# Mutations in a minibinder designed against a DUF2188 protein

The target is a DUF2188 domain-containing protein from Bacteroidota.

Target sequence: MPWYNGDYPPSYKNQPKEIRDKATEIANEVLRTTGNEGEAIATGLKQARIFFAKKKKEETRRKNSGG

Starting binder sequence: MSSFVDEFIDVKAKGERLLRRLRREGASKEEIDEAFKEFYRAFKNLYRSHGGLPELKRRFVEAFRRARRNPSLDSFFLLLVIADVLLDRYLRSL

In silico complex, binder last:
Amino acid sequence: MPWYNGDYPPSYKNQPKEIRDKATEIANEVLRTTGNEGEAIATGLKQARIFFAKKKKEETRRKNSGG
Amino acid sequence: MSSFVDEFIDVKAKGERLLRRLRREGASKEEIDEAFKEFYRAFKNLYRSHGGLPELKRRFVEAFRRARRNPSLDSFFLLLVIADVLLDRYLRSL
């Protein structure tokens, strides 16, 4: 079942809100695409972590380049 | 397996380079939509080269349409995630 309106998979409960929200968004899309809840939950968390790690790396690069 | 896998890695790498460029340059909605089209062409060439892959194509096109309704860095990232999931499921089905 998709997670809307602030809802999220129970396994995300201790994740920072930023990670949890993004992971839930991804999980909803994967669930819609594949129908596999376990895959959706696992993929959502993994990809949210990757998303914010890349965003943080890009922010650091921008600051270091002075640009 | 090797040819498809190599092409999949190339398509995935292209999507990631497009996203990185869009983030770095503060891309407009129009520039993001052009990146959607570029990634779609690359993914389309992949499944056409390997027998059409009708189930992979159908699910990708559906996800592409959903993500492109309001082009953004977030929706483009979601499409890249879905492309990766679909290709991984295909590889596991072999």

All structures and effects on binding described here are computational predictions, not measurements.

## Design 1: L78R

L78R, in binder helix 4, is predicted to diminish binding sharply relative to the starting design. The leucine rests against target I26, whereas the arginine variant cannot be placed reliably on the target. A long, charged side chain probably suits this hydrophobic contact poorly.

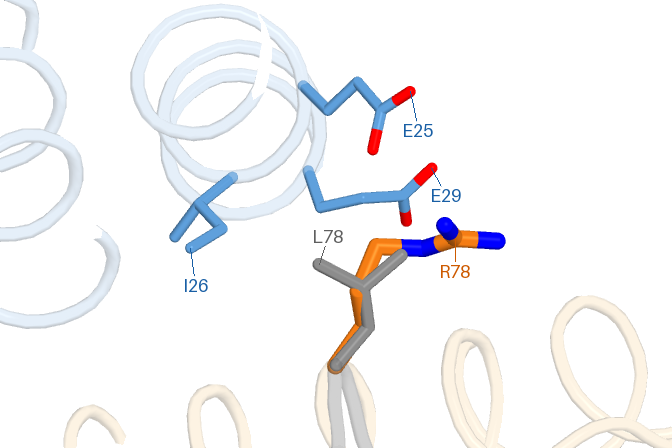
L78R near target E25, I26 and E29, with the old side chain in gray, the new one in orange and target residues in blue. Dashes in these pictures mark polar contacts in a single prediction; the description keeps to bonds found in a majority of the models.

## Design 2: R66N, I82K

R66N in helix 3 and I82K in helix 4 together rank far lower than the current lead, still the starting design. Binder R66 forms a salt bridge with target E29, while I82 lies against target E29, V30 and T33. The variant's binding mode is uncertain. Losing the ion pair or placing a charge beside the target's valine could each be responsible.

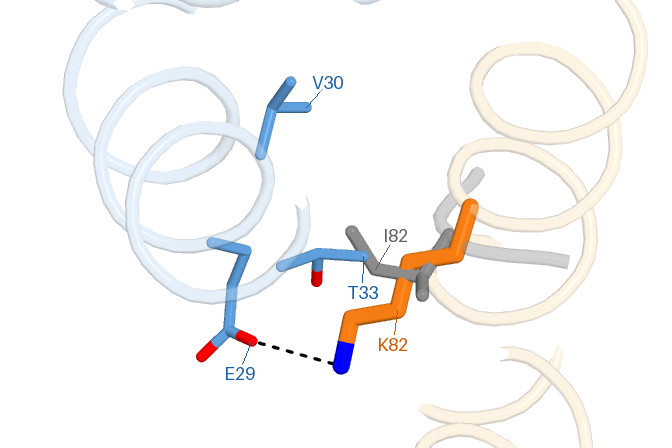
I82K with target E29, V30 and T33.

## Design 3: F77L, I82W

Combining F77L and I82W in helix 4 gives a large predicted loss. No dependable arrangement of the complex emerges. Leucine removes the aromatic ring that meets target Q47 and F51, and tryptophan may crowd target V30 and T33, but the two effects cannot be separated.

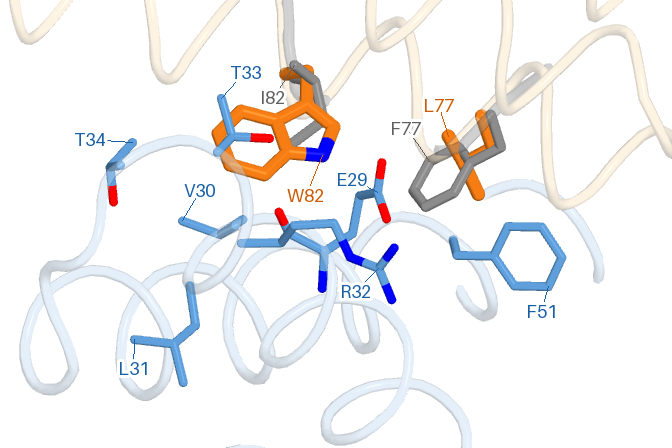
F77L and I82W, overlaid on the earlier design's pose, with target residues including V30, T33 and F51.

## Design 4: D74L, L86F

The helix 4 pair D74L and L86F underperforms in silico. Leucine cannot reproduce the salt bridge from binder D74 to target K22, and phenylalanine adds bulk where L86 meets target T33. Either might matter, and the variant's position is too uncertain to reveal new contacts.

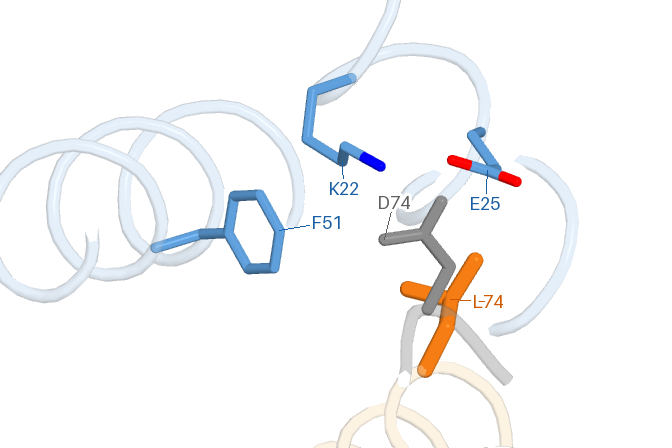
D74L with target K22, E25 and F51.

## Design 5: F77M, R89F

F77M with R89F, both in helix 4, ranks lower. The methionine keeps contact with target F51 but trades Q47 for K22 and I26. Binder R89 lies against target T34 and pairs with E39, whereas phenylalanine finds no lasting partner. The lost charge pair and the rearrangement at position 77 are both plausible causes.

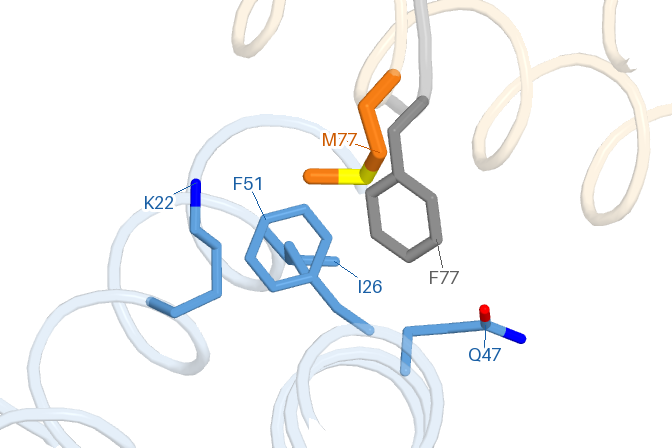
F77M with target K22, I26, Q47 and F51.

## Design 6: R20H, R23K, L78I, R92W

R20H and R23K in helix 1, with L78I and R92W in helix 4, leave predicted binding essentially unchanged. Binder H20 and K23 only graze target E58, with which R23 formed a salt bridge. The isoleucine contacts target E25 and E29 instead of I26, and W92 gives up the bridge to target E39. Both ion pairs appear dispensable, although compensation among the mutations is possible.

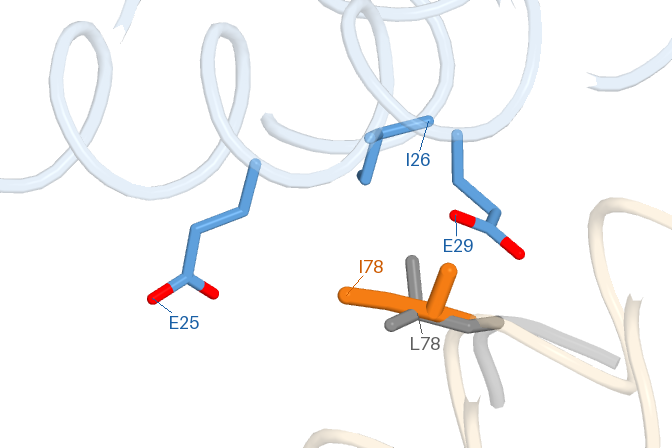
L78I with target E25, I26 and E29.

## Design 7: D74N, V85P

D74N and V85P in helix 4 rank about level with the current lead. The asparagine replaces the salt bridge to target K22 with hydrogen bonds to K22 and E25, suggesting that a neutral polar group suffices. Proline, despite its tendency to distort helices, retains the contact with target V30. Elsewhere, binder R89 exchanges its bridge to target E39 for a hydrogen bond to the T34 backbone, and F77 loses target Q47.

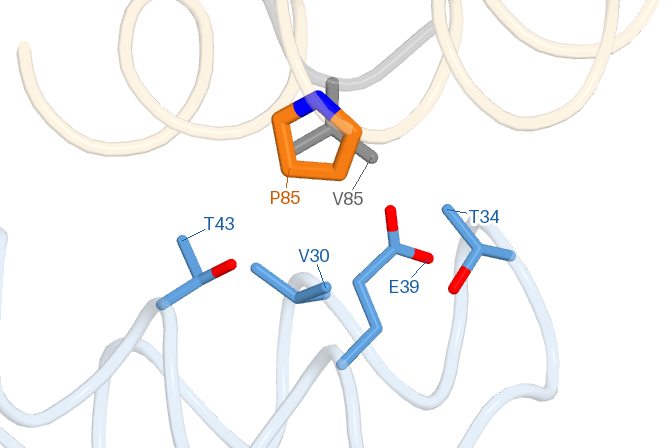
V85P with target V30, T34, E39 and T43.

## Design 8: R23L

R23L, in helix 1, is predicted to boost binding substantially and becomes the current lead. The arginine engaged target E58 through packing and a salt bridge. Leucine forfeits the bridge but nestles against target K54, K55 and E58, while binder L19 gains contact with target K54 and L73 with target F51. The nonpolar stems of these charged target residues probably offer a good surface for leucine, and removing a positive charge near the lysines may also help.

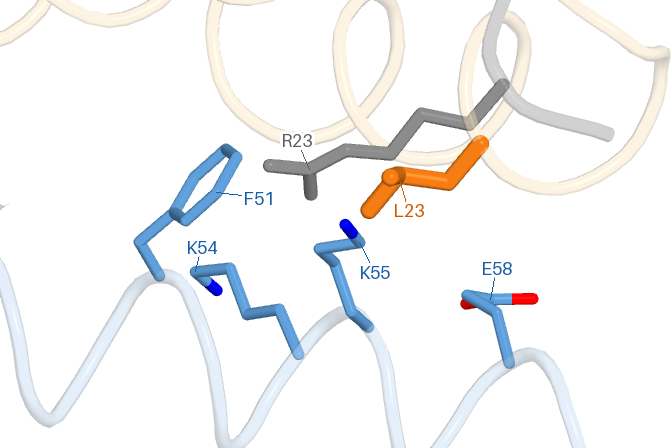
R23L with target F51, K54, K55 and E58.

## Design 9: R59K, V81Q

R59K in helix 3 and V81Q in helix 4 produce a steep predicted loss. Lysine preserves the hydrogen bond to the target T33 backbone, and glutamine, like valine, contacts target Q47. Binder L19 loses target K54, but the contacts otherwise explain little. A longer, polar residue at position 81 is the more drastic chemical change and the likelier cause.

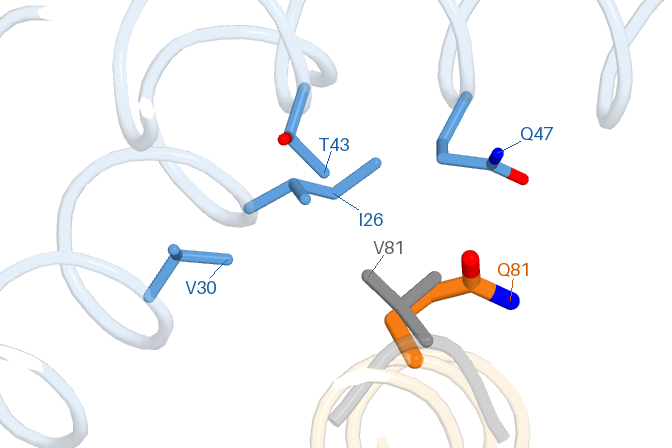
V81Q with target I26, V30, T43 and Q47.

## Design 10: R89K

R89K, in helix 4, makes no appreciable difference to the ranking and is not kept. Lysine reproduces both the packing against target T34 and the salt bridge with E39, so either long, positive side chain appears adequate.

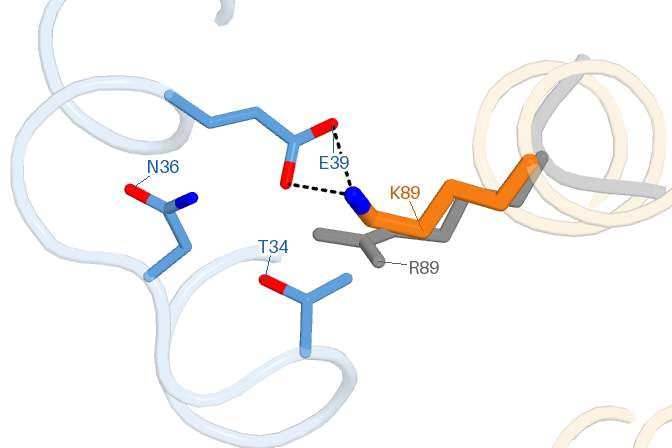
R89K with target T34, N36 and E39.

## Design 11: V5A, R59K

V5A in helix 1 with R59K in helix 3 outperforms the current lead in silico and replaces it. Neither residue at position 5 has a persistent target contact, and K59 makes the same hydrogen bond to the target T33 backbone as arginine, so the contacts leave the gain unexplained. Lysine is evidently tolerated, which points further toward V81Q as the liability in design 9.

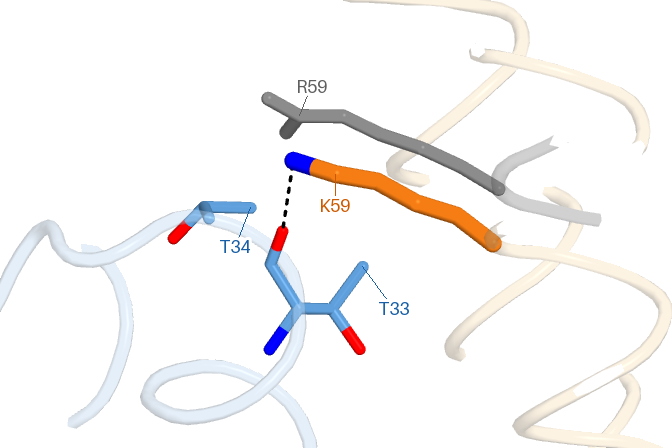
R59K with target T33 and T34.

## Design 12: L73K, F77Y, L78F, V81I

The helix 4 mutations L73K, F77Y, L78F and V81I together rank much lower. Lysine abandons the contacts of binder L73 with target F51 and K55. The tyrosine keeps target F51 and hydrogen-bonds to the Q47 backbone, F78 trades target E29 for E25, and I81 additionally reaches target I26. In helix 1, L19 and L23 both lose target K54, and L23 also loses K55. Added bulk on helix 4 may displace helix 1, though no single mutation can be blamed.

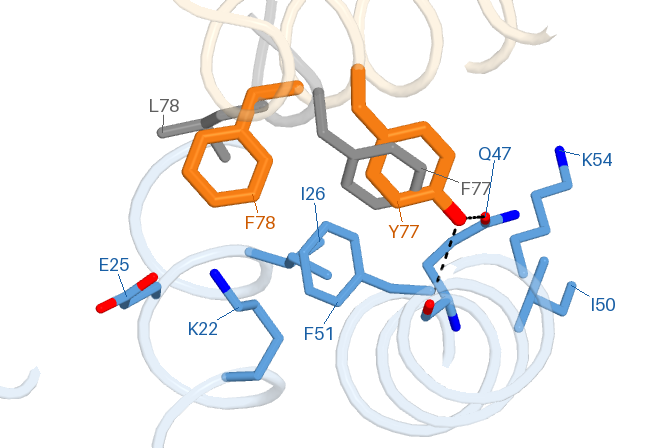
F77Y and L78F with target residues including E25, I26, Q47 and F51.

## Design 13: A63K, V81S

A large predicted loss follows A63K in helix 3 and V81S in helix 4. Binder A63 only brushes target E29; lysine forms a salt bridge with it but also approaches the positive target R32, which binder R66 no longer packs against. Serine adds a hydrogen bond to target Q47. Charge repulsion or the loss of valine's nonpolar surface may outweigh these new polar interactions.

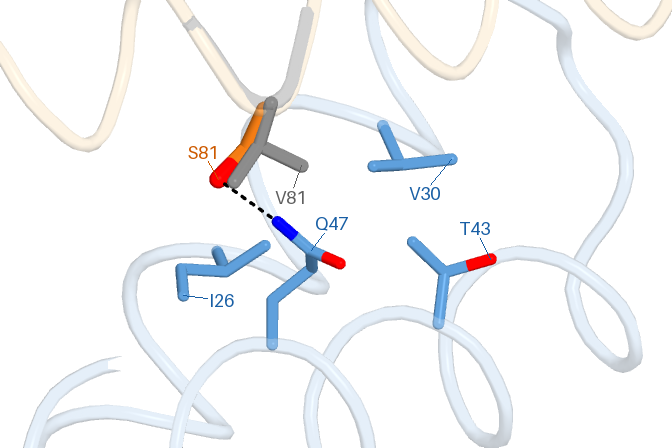
V81S with target I26, V30, T43 and Q47.

## Design 14: A63Q, F77Y, L78F, L86F

A63Q in helix 3, combined with F77Y, L78F and L86F in helix 4, underperforms badly in silico. The model yields no trustworthy placement. All the mutations enlarge binder side chains, which in the current lead face target E29, F51, I26 and T33, respectively. Crowding is a reasonable inference, consistent with design 12, which also carries F77Y and L78F.

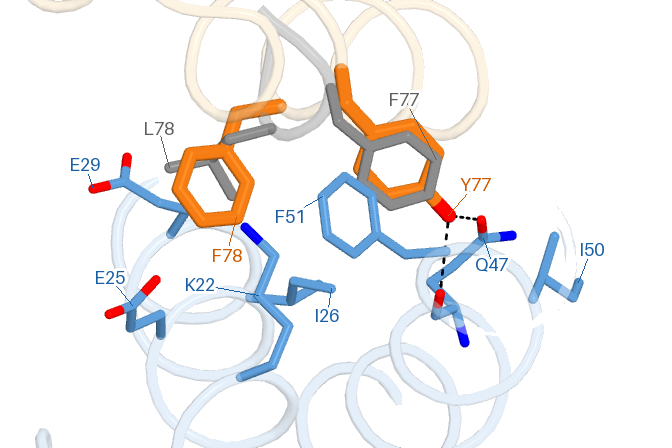
F77Y and L78F with target residues including I26, E29, Q47 and F51.

## Design 15: V81L, I82L

V81L and I82L, adjacent in helix 4, are predicted to diminish binding greatly. Binder L81 reaches target I26 as well as Q47, but L82 retains only target E29, losing V30 and T33. Binder L19 also parts from target K54. Because both replacements remain hydrophobic, shape seems to matter here, possibly the branching close to the backbone that valine and isoleucine share.

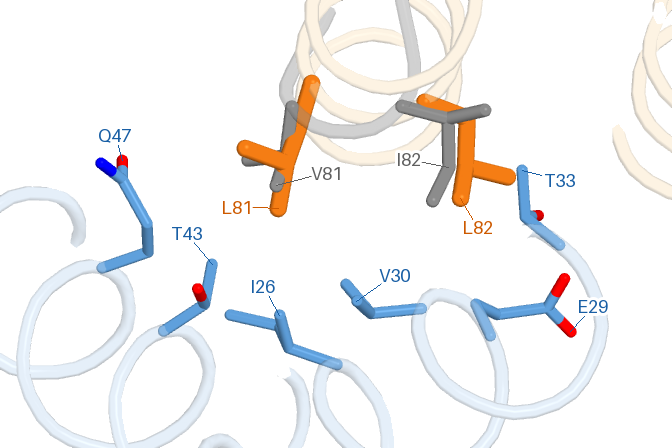
V81L and I82L with target residues including I26, V30, T33 and Q47.

## Design 16: L73A

L73A, in helix 4, performs on a par with the current lead in silico. Leucine lies against target F51 and K55, whereas alanine only skims F51, and binder E16 loses its salt bridge to target K54. These contacts apparently contribute little.

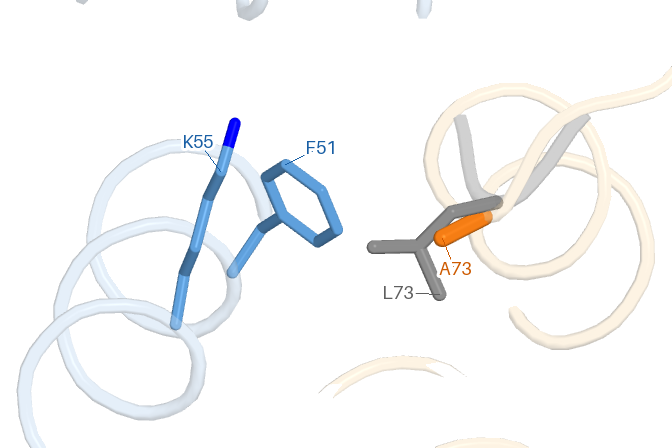
L73A with target F51 and K55.

## Design 17: E16D, L19F, L22I, G26R

E16D, L19F and L22I in helix 1, with G26R in the following loop, give a predicted gain and are carried forward. Aspartate keeps the salt bridge to target K54, and phenylalanine extends position 19's contact from target K54 to F51. Binder I22, like the leucine, stays off the target, while R26 newly lies against target R62 despite their like charges.

Binder L23 loses target K54 but gains a backbone hydrogen bond to R62, and K59 and F77 add packing with target T33 and I50, respectively. Better coverage of the hydrophobic patch around target F51 is a plausible explanation, but no mutation is tested alone.

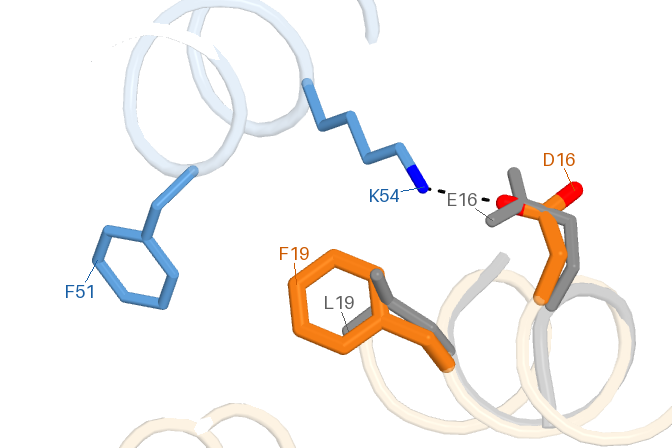
L19F and E16D with target F51 and K54.

## Design 18: I82R

I82R, in helix 4, ranks far below the current lead. Arginine gains a salt bridge with target E29 and a hydrogen bond to T33, but loses V30 and brings its charge near target R32. Binder R24 also loses its bridge to target E58. This single mutation suggests that polar bonds cannot replace isoleucine's close nonpolar fit, in keeping with the other designs altering position 82.

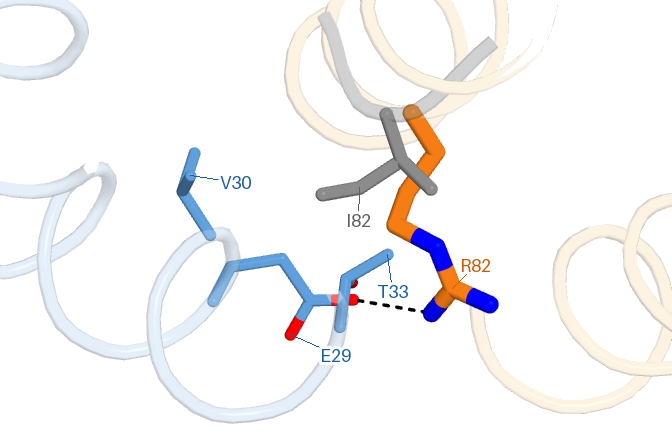
I82R with target E29, V30 and T33.

## Design 19: F60M, L78A

F60M in helix 3 with L78A in helix 4 is neutral in silico. Position 60 has no sustained target contact with either residue. Alanine relinquishes the leucine's packing on target E25 and I26 and only grazes E29. Meanwhile, binder L23 regains target K54, D16 loses its bridge to that lysine, and R66 hydrogen-bonds to target T33. Position 78 thus appears to tolerate a smaller side chain better than a larger one.

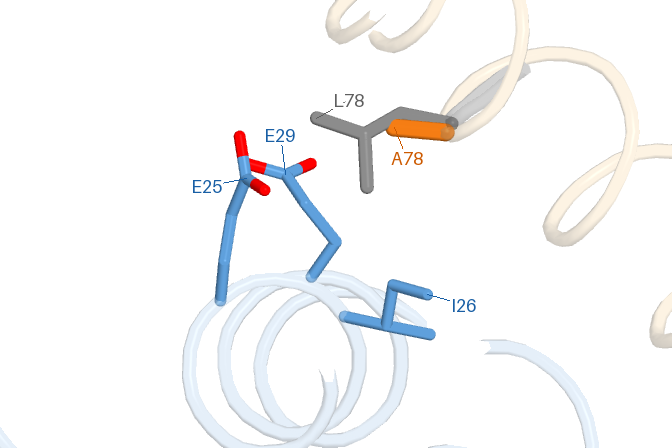
L78A with target E25, I26 and E29.

## Final design and target preferences

Design 17 is the best overall and ranks far higher than the start. It carries V5A, E16D, L19F, L22I, R23L, G26R and R59K.

Final binder sequence: MSSFADEFIDVKAKGDRLFRRILRERASKEEIDEAFKEFYRAFKNLYRSHGGLPELKRKFVEAFRRARRNPSLDSFFLLLVIADVLLDRYLRSL

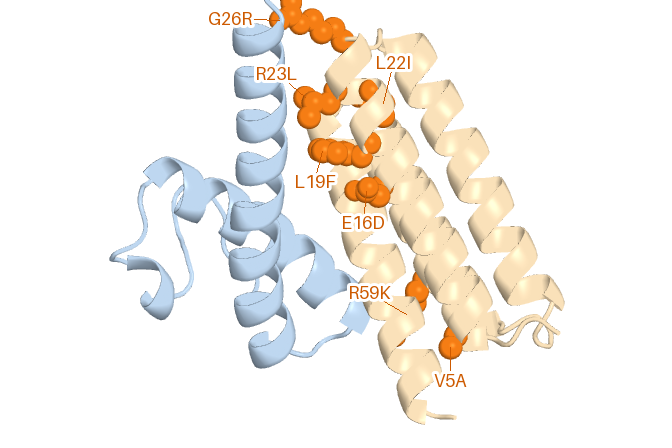
The final complex, with the target in pale blue, the binder in pale orange and side chains differing from the start as orange spheres.

The predictions favor a closely fitted nonpolar face on binder helix 4: F77 against target I26, Q47, I50 and F51, V81 against target Q47, and I82 against target E29, V30 and T33. Every design altering these positions ranks lower, although only I82R is tested alone. Position 78 accepts leucine, isoleucine or alanine, but arginine is disfavored, as are the combinations containing phenylalanine.

On helix 1, the predictions favor leucine at position 23 against the stems of target K55 and E58, and possibly phenylalanine at 19 beside target F51. Around this core, they support aspartate or asparagine at binder position 74 for target K22, and arginine or lysine at 59 and 89 for the target T33 backbone and E39, respectively. Binder L73 and R92 appear replaceable. The main changes to avoid are added bulk on the central face of helix 4 and the exchange of its nonpolar packing for charges or hydrogen bonds.